Target, a DUF6455 domain-containing protein from Alphaproteobacteria: MRWIDRLNERAELMGRMMETIGALNAAPHGMLAASELRLAAHRCLNCRQAEECLSWLDTHAGGADAAPDLCPNAALFADWKTRL

Starting binder, a nanobody numbered sequentially along its chain: QVQLQESGGGLVQAGGSLRLSCAASGRTTVSLATGWFRQAPGKEREFVATIGRFTGRTYYTDSVKGRFTISRDNAKNTVYLQMNSLKPDDTAVYYCAALSMRVDDDDFLGFNYYWGQGTQVTVSS

Co-folded model of the target and the binder:
């Protein structure tokens, strides 16, 4: 797998997670700093549980209140939601 | 770079409807979310609605809930805002905005907000 293909796959997982748990809603209000988004993406890129993440997302397509404990961004995303 | 072009604005009587379109074009980037903001004369730009790229989850500001619907057509790279039951208070310039992620060798995980030039919506009483 090419490096760019991995980057795109992990960006999708992060975006799906943010949408599924409602964390993306903070973005329109200007509450998500570029540095925090970069940190979240980097954690997702280095995450070794992508298969488990994908499985969780597939079973929670209707939404969830929080990211699963397996997600390295779970605490960060929870914090973003408190800013809503 | 991502370019956003709004259309569909105009003059409408109170109670009427309009559909705004936001067509995205330009270089390949991954958009995380697309949405609408509006700015009335003398006021700050305010959030209206957003739709997520991947699941299509939507979020609306309270004043438009039940009246406005955001949707996406992926084949056309276009996001729509259906505005029903329009009120004079909805009069504003409506801006399309996108949060996009760059994934390239030089700026590994950069993020940018992109803005259209705006389309005027005027609701007469």
């Amino acid at each position: 797998m090419r490096w760019i293909d991995r980057l795109n796959e992990r960006a999708e997982l992060m975006g799906r997670m943010m949408e599924t748990i409602g964390a993306l809603n903070a973005a329109p209000h200007g509450m998500l700093a570029a540095s925090e988004l970069r940190l979240a993406a980097h954690r997702c890129l280095n995450c070794r549980q992508a298969e488990e993440c994908l499985s969780w997302l597939d079973t929670h397509a209707g939404g969830a209140d929080a990211a699963p404990d397996l997600c390295p961004n779970a605490a960060l995303f929870a914090d973003w939601k408190t800013r809503l | 770079q991502v370019q956003l072009q709004e259309s569909g604005g105009g003059l409408v009587q109170a109670g009427g409807s309009l559909r705004l379109s936001c067509a995205a074009s330009g270089r390949t980037t991954v958009s995380l979310a697309t949405g609408w903001f509006r700015q009335a004369p003398g006021k700050e730009r305010e959030f209206v609605a957003t739709i997520g790229r991947f699941t299509g989850r939507t979020y609306y500001t309270d004043s438009v809930k039940g009246r406005f619907t955001i949707s996406r057509d992926n084949a056309k790279n276009t996001v729509y805002l259906q505005m029903n039951s329009l009120k004079p208070d909805d009069t504003a310039v409506y801006y399309c905005a996108a949060l996009s992620m760059r994934v390239d060798d030089d700026d590994f995980l950069g993020f940018n907000y992109y803005w259209g030039q705006g389309t005027q919506v005027t609701v007469s009483s």

The site is largely helical. The binder's CDR2 meets the target around E19, its framework residues F37 and F47 cover target P28, and its CDR3 lies across a mostly nonpolar surface that includes target L7, A11, M14, L37 and L45. All structures and effects here are model predictions, untested by experiment. Each mutant is compared with the parent, the best design up to that point.

The predicted binding verdict for L109→Y with F111→I, both in CDR3, is steady, and the parent stays. L109 only grazes target R38 and H42, and tyrosine finds no lasting contact. Isoleucine at 111 keeps target L37 and R38 but gives up M14. A new backbone hydrogen bond between binder D106 and target W3 may offset that loss.

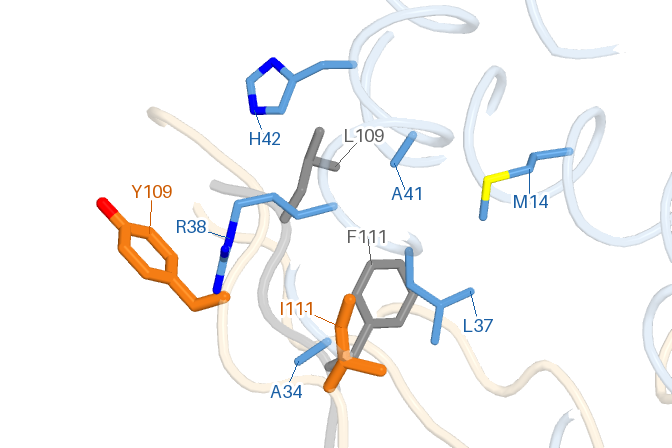
L109→Y and F111→I near target M14, L37, R38 and H42, with old side chains gray, new ones orange and target residues blue. Only one of the repeated predictions is pictured each time, with dashes for its possible hydrogen bonds; the text counts only contacts that most of the models share.

Relative to the parent, G56→K in CDR2 with Y113→Q in CDR3 is predicted to disfavor complex formation. Position 56 loses its backbone hydrogen bond to target E19, and 113 loses its bond to the backbone of target A27. The binder shifts, making new contacts through L32 and T55 but lifting F37, F47 and T50 off target P28. Either change could be responsible.

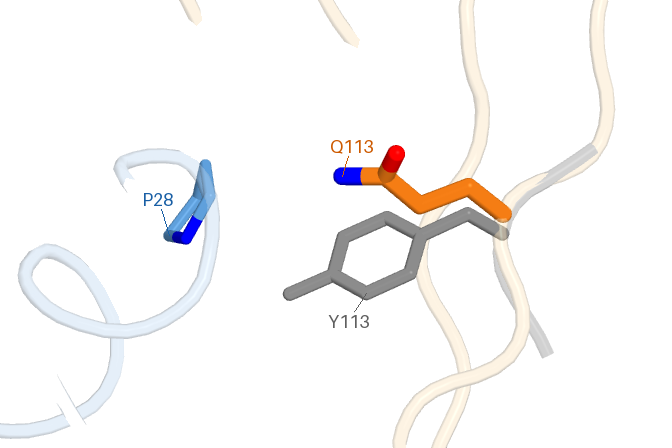
Y113→Q beside target P28, with the old binder overlaid on the new pose.

With F54→H in CDR2 and F111→I, the binder's modelled hold loosens. Histidine hydrogen-bonds to target E12 but no longer packs against G15 or E19. Isoleucine retains only target L37, and binder F108 leaves target L7 and L45. The polar gain apparently cannot replace the lost packing.

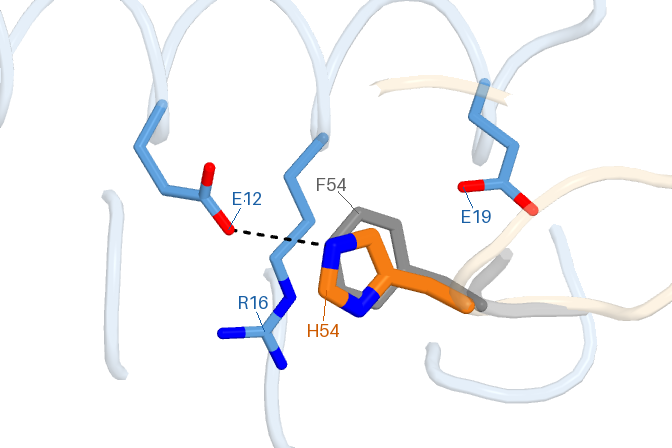
F54→H with target E12, R16 and E19.

Versus the parent, V30→Q in CDR1 with Y113→T is predicted to bind worse. V30 merely brushes target N8, and glutamine makes no stable contact. Threonine seems too short to reach the target A27 backbone as tyrosine does. The pose moves, and binder F108 exchanges target L7 and L45 for R38.

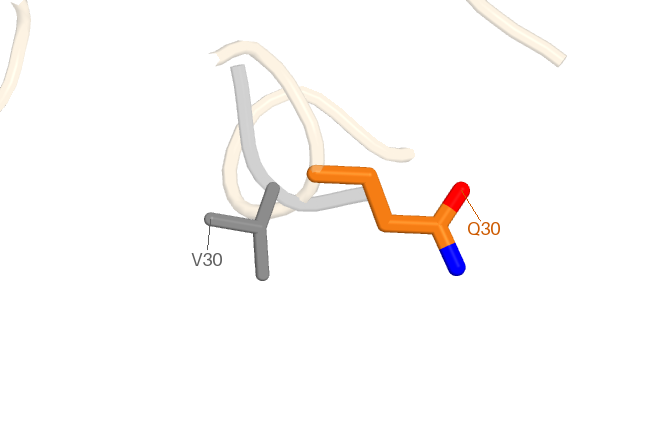
V30→Q, with no target residue close enough to draw.

The CDR3 mutant carrying D104→W and F108→L looks, in the model, like a weaker binder than the parent. Tryptophan finds no partner at a position that only skims target I4. Leucine touches target W3 in place of the L7, H42 and L45 patch that F108 covers, suggesting that the broad ring suits this surface better.

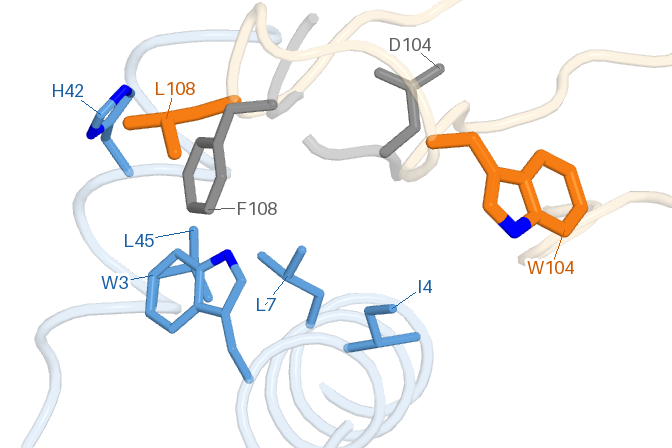
D104→W and F108→L near target W3, I4, L7, H42 and L45.

With T55→S in CDR2 and Y113→K, the binder is expected to grip the target less well. Serine preserves the hydrogen bonds to target E19 but, lacking threonine's methyl group, loses the packing against it. Lysine bonds to the backbone of target P28 instead of A27. Supplying hydrogen bonds alone appears insufficient.

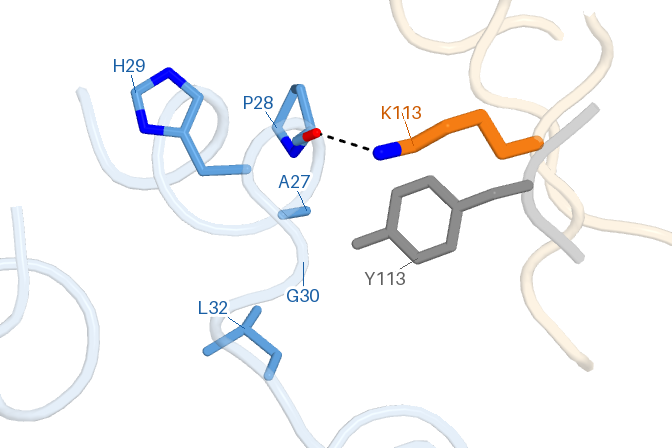
Y113→K near target A27, P28 and H29.

For F54→Y with L99→S in CDR3, the computed verdict is much worse binding. Tyrosine keeps target R16 and E19 but loses E12 and G15. Serine removes leucine's light touch on target L24, A27 and L37, and binder F108 leaves target L45. Both changes add polarity where nonpolar side chains may fit better, though the contacts only partly explain so large a drop.

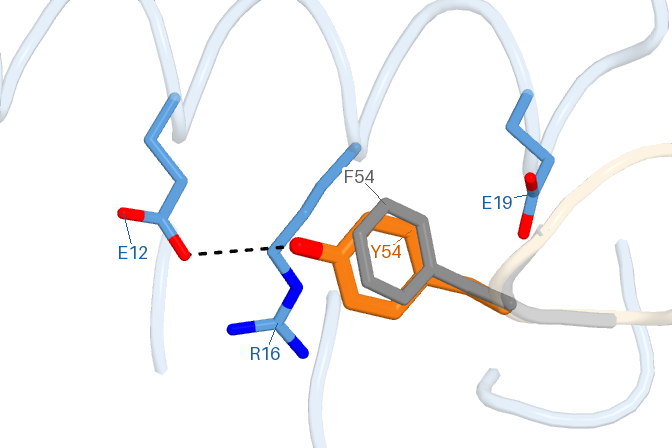
F54→Y with target E12, R16 and E19.

Against the parent, G52→K with R57→G, both in CDR2, is predicted to disfavor the complex strongly. In the parent, G52 lies near target E19 and L24, and R57 grazes E19, T20, G62 and G63. The mutant yields no reliable pose, so its contacts cannot be read. Crowding at 52 and the missing arginine are both plausible causes.

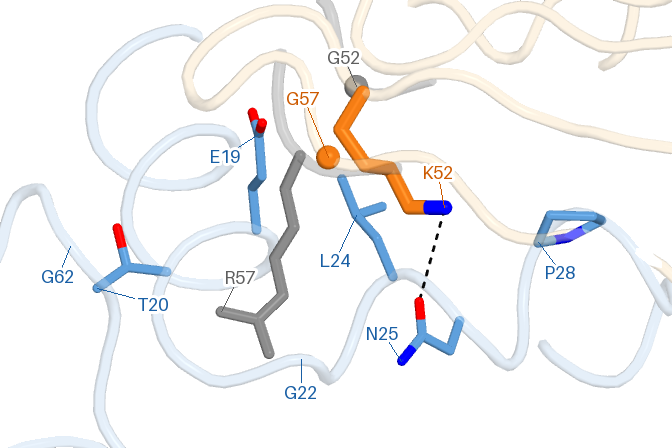
G52→K and R57→G near target E19, T20, L24 and G62.

With G56→T and Y113→F, the predicted hold slackens. Position 56 loses its backbone bond to target E19. Phenylalanine lacks the hydroxyl that bonds to target A27 and only grazes A27 and P28. The ring alone may not be enough, but the change at 56 clouds that reading.

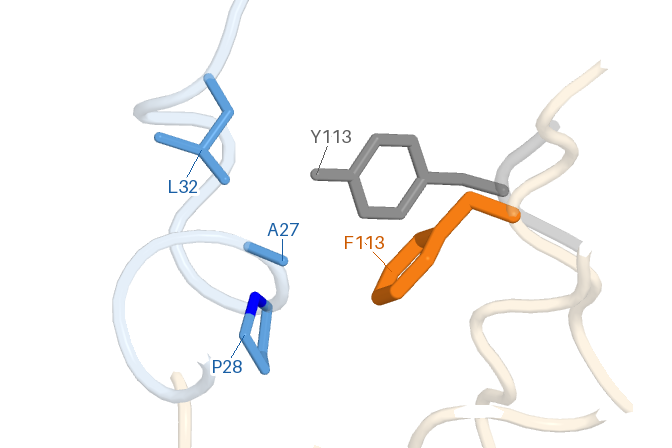
Y113→F near target A27, P28 and L32.

Versus the parent, D104→S with L109→F is predicted to bind better, and this mutant becomes the parent. S104 makes no lasting contact. F109, where leucine hardly reached the target, packs against R10, A11, M14, A41 and L45. Filling this largely nonpolar hollow with a ring is the likeliest source of the gain, although neither change is tested alone. The pose shifts, bringing binder L32 onto target G15 and T55 onto T20 and G62, while binder F37 and T50 leave target P28.

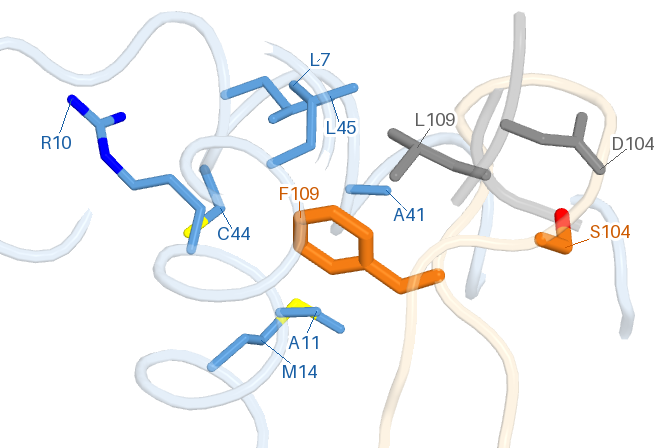
D104→S and L109→F with target R10, A11, M14, A41 and L45.

The CDR2 mutant with T50→R and R57→W looks like a far weaker binder in the model. R50 gains a bond to the target L24 backbone and packs against L24 and N25. In the new parent, however, R57 bonds to the backbones of target T20 and A64 and rests on G22, whereas tryptophan only packs against G62. The binder moves and T55 leaves target T20 and G62, suggesting that R57 helps anchor this edge.

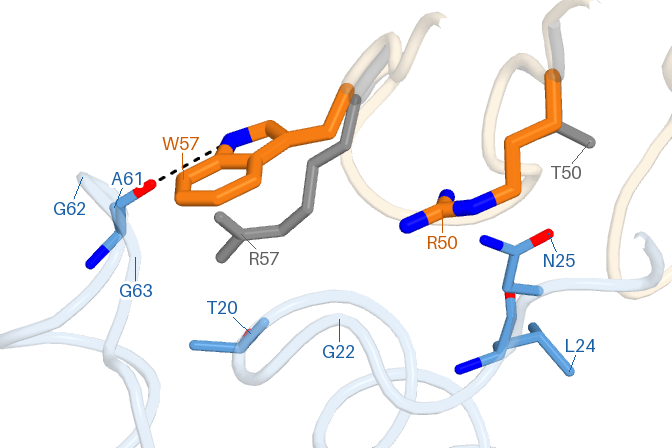
T50→R and R57→W near target T20, G22, L24, N25 and G62.

With V103→N and F109→W in CDR3, the predicted grip is much poorer. Polar asparagine gives up valine's packing on target L7 and N8. Tryptophan keeps target L45 and reaches R38 but loses R10, A11, M14 and A41, perhaps because it is too large for the hollow. Binder Y113 regains its bond to target A27 without rescuing the mutant.

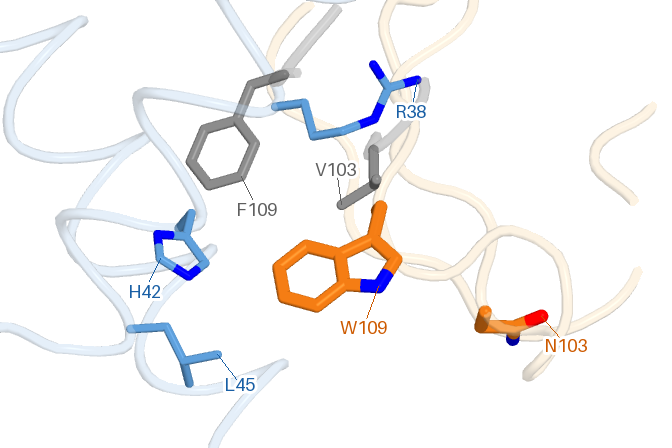
V103→N and F109→W near target R38, H42 and L45.

The modelled verdict for V30→L with R57→Q is worse binding. Leucine adds packing on target L7 and N8, but the shorter, neutral glutamine loses arginine's bonds to target T20 and A64. The pose shifts, and binder L32 leaves target G15 and L24. The lost anchor probably outweighs the new contact.

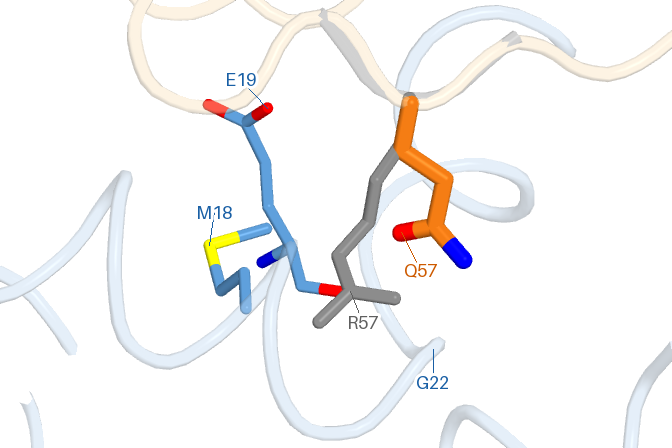
R57→Q near target M18, E19 and G22.

Relative to the parent, R57→K with F109→Y is expected to disfavor complex formation sharply. Lysine retains the charge but not the bonds to target T20 and A64, which suggests that they depend on arginine's guanidinium group. Tyrosine packs only on target R38, while binder F108 takes over R10, A11 and M14. As in the earlier Y109 mutant, tyrosine stays out of the hollow, possibly because its hydroxyl is costly to bury.

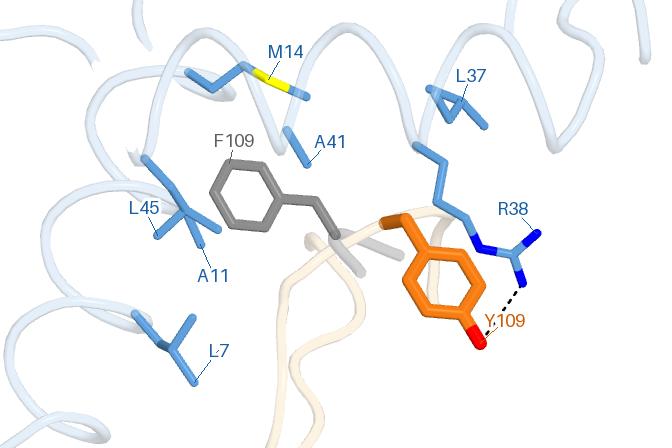
F109→Y near target A11, M14, R38, A41 and L45.

With L32→Y in CDR1 and F54→H, the computed hold loosens greatly. Tyrosine keeps target G15 and L24 and adds packing and a hydrogen bond at A11, while histidine loses packing on E19. The binder shifts, pulling T55 off target T20, G62 and G63. The larger ring at 32 may displace CDR2, though H54 also features in an earlier weaker mutant.

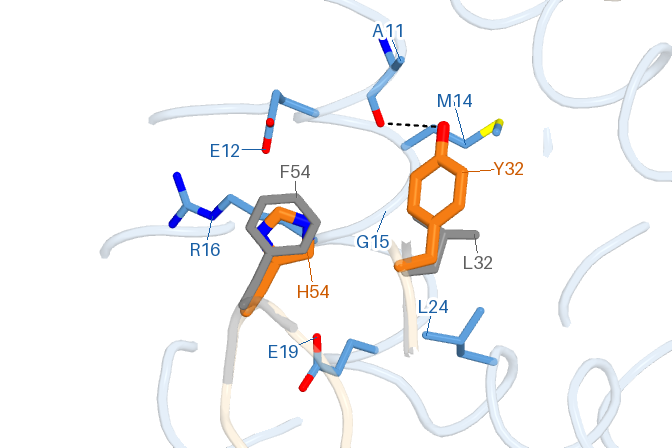
L32→Y and F54→H with target A11, G15, R16, E19 and L24.

Versus the parent, T55→S with Y113→R is predicted to bind less well. Serine again keeps the bonds to target E19 but loses the packing, which now extends to T20, G62 and G63. Arginine bonds to the target A27 backbone, yet the pose moves and binder R57 loses its bond to target T20. Threonine's methyl group may help seat the loop.

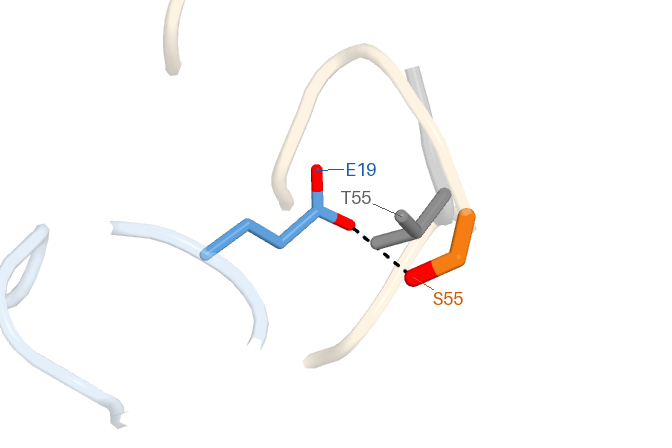
T55→S beside target E19.

The CDR2 mutant with G56→K and Y59→S looks like a better binder in the model, and it becomes the parent. K56, like the glycine before it, only skims target E19. S59 keeps tyrosine's contact with target N25 and adds a hydrogen bond to H29. Binder F37 returns to target P28, and F108 gains A41. The smaller side chain at 59 may let the framework settle closer, but its effect is not separated from that of K56.

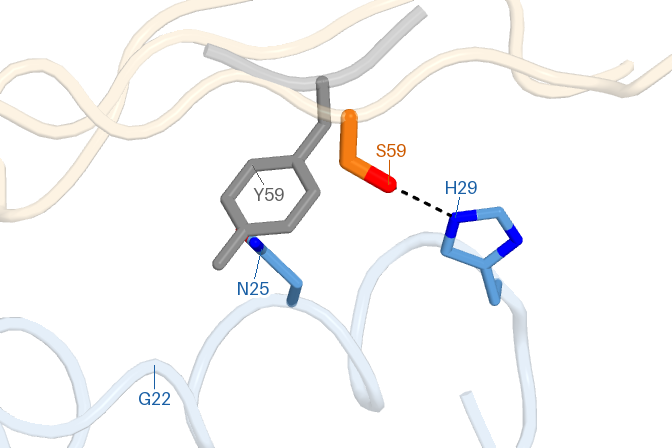
Y59→S with target G22, N25 and H29.

With F54→M and D106→E in CDR3, the predicted grip is about the same, so the parent stays. Methionine trades target R16 and E19 for A61. Glutamate loses aspartate's salt bridge to target R38 and only brushes W3 and L7. Binder F108 picks up target A34 and L37, which may compensate, but the contacts do not fully explain this tolerance.

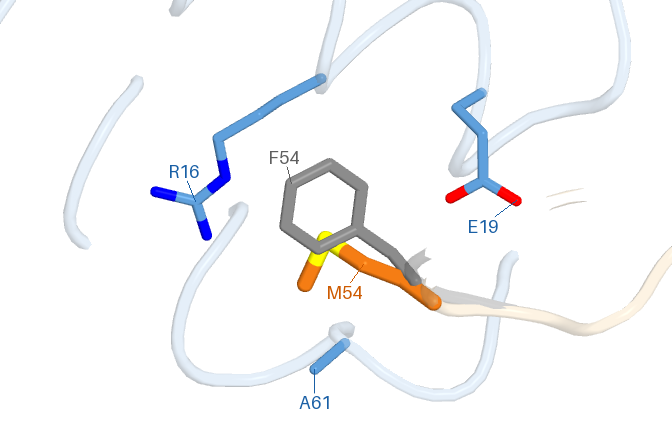
F54→M near target R16, E19 and A61.

For F111→P with Y113→K, the predicted verdict is far worse binding. F111 spans target M18, L24, A27, L32 and L37, whereas proline keeps only A27 and L37 and may also constrain CDR3. K113 has no stable contact, and binder F37 and F47 come away from target P28. Emptying this hydrophobic patch is a likely cause.

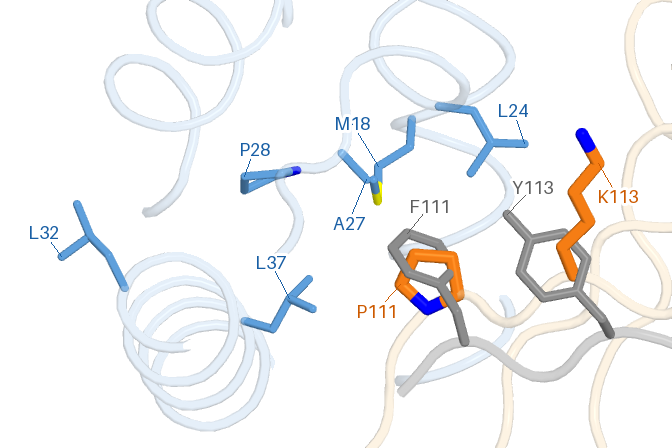
F111→P and Y113→K near target M18, L24, A27, P28, L32 and L37.

The best design carries G56→K, Y59→S, D104→S and L109→F. It has a confidently modelled interface and is predicted to bind far better than the start.

Final binder: QVQLQESGGGLVQAGGSLRLSCAASGRTTVSLATGWFRQAPGKEREFVATIGRFTKRTSYTDSVKGRFTISRDNAKNTVYLQMNSLKPDDTAVYYCAALSMRVSDDDFFGFNYYWGQGTQVTVSS

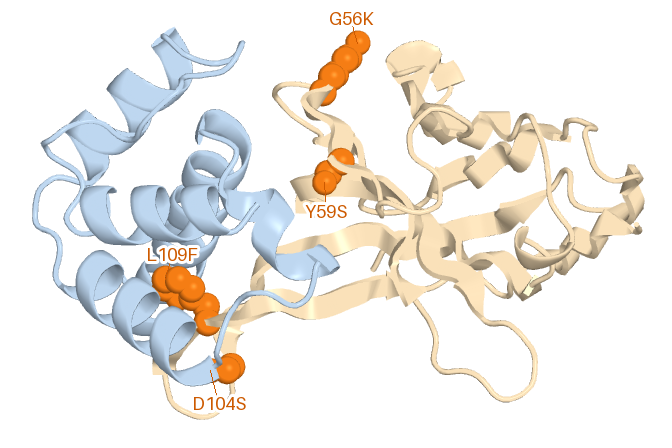
The final complex, with the target pale blue, the binder pale orange and side chains that differ from the start as orange spheres.

The predictions favor a binder that covers this target's nonpolar helical surface with CDR3 phenylalanines: F109 in the hollow around target A11, M14, A41 and L45, F111 across M18, L24 and L37, and F108 by R38 and H42. Binder L32, L99 and V103 add aliphatic packing, while F37 and F47 cover target P28. In CDR2, the models favor T55 bonding to and packing on target E19, R57 bonding to the T20 and A64 backbones, and a small polar S59 facing H29. Position 54 appears to suit a nonpolar side chain, either phenylalanine or methionine.

The models argue against tyrosine or tryptophan at binder position 109, proline at 111, polar rings at 54, serine at 55 and replacing R57. Added bulk at 32, 50 or 52 also appears only in weaker mutants, as does every replacement of Y113. Because all changes come in pairs, these preferences are inferences, best supported where they recur. A new hydrogen bond seldom seems to repay the loss of close packing or of the R57 anchor.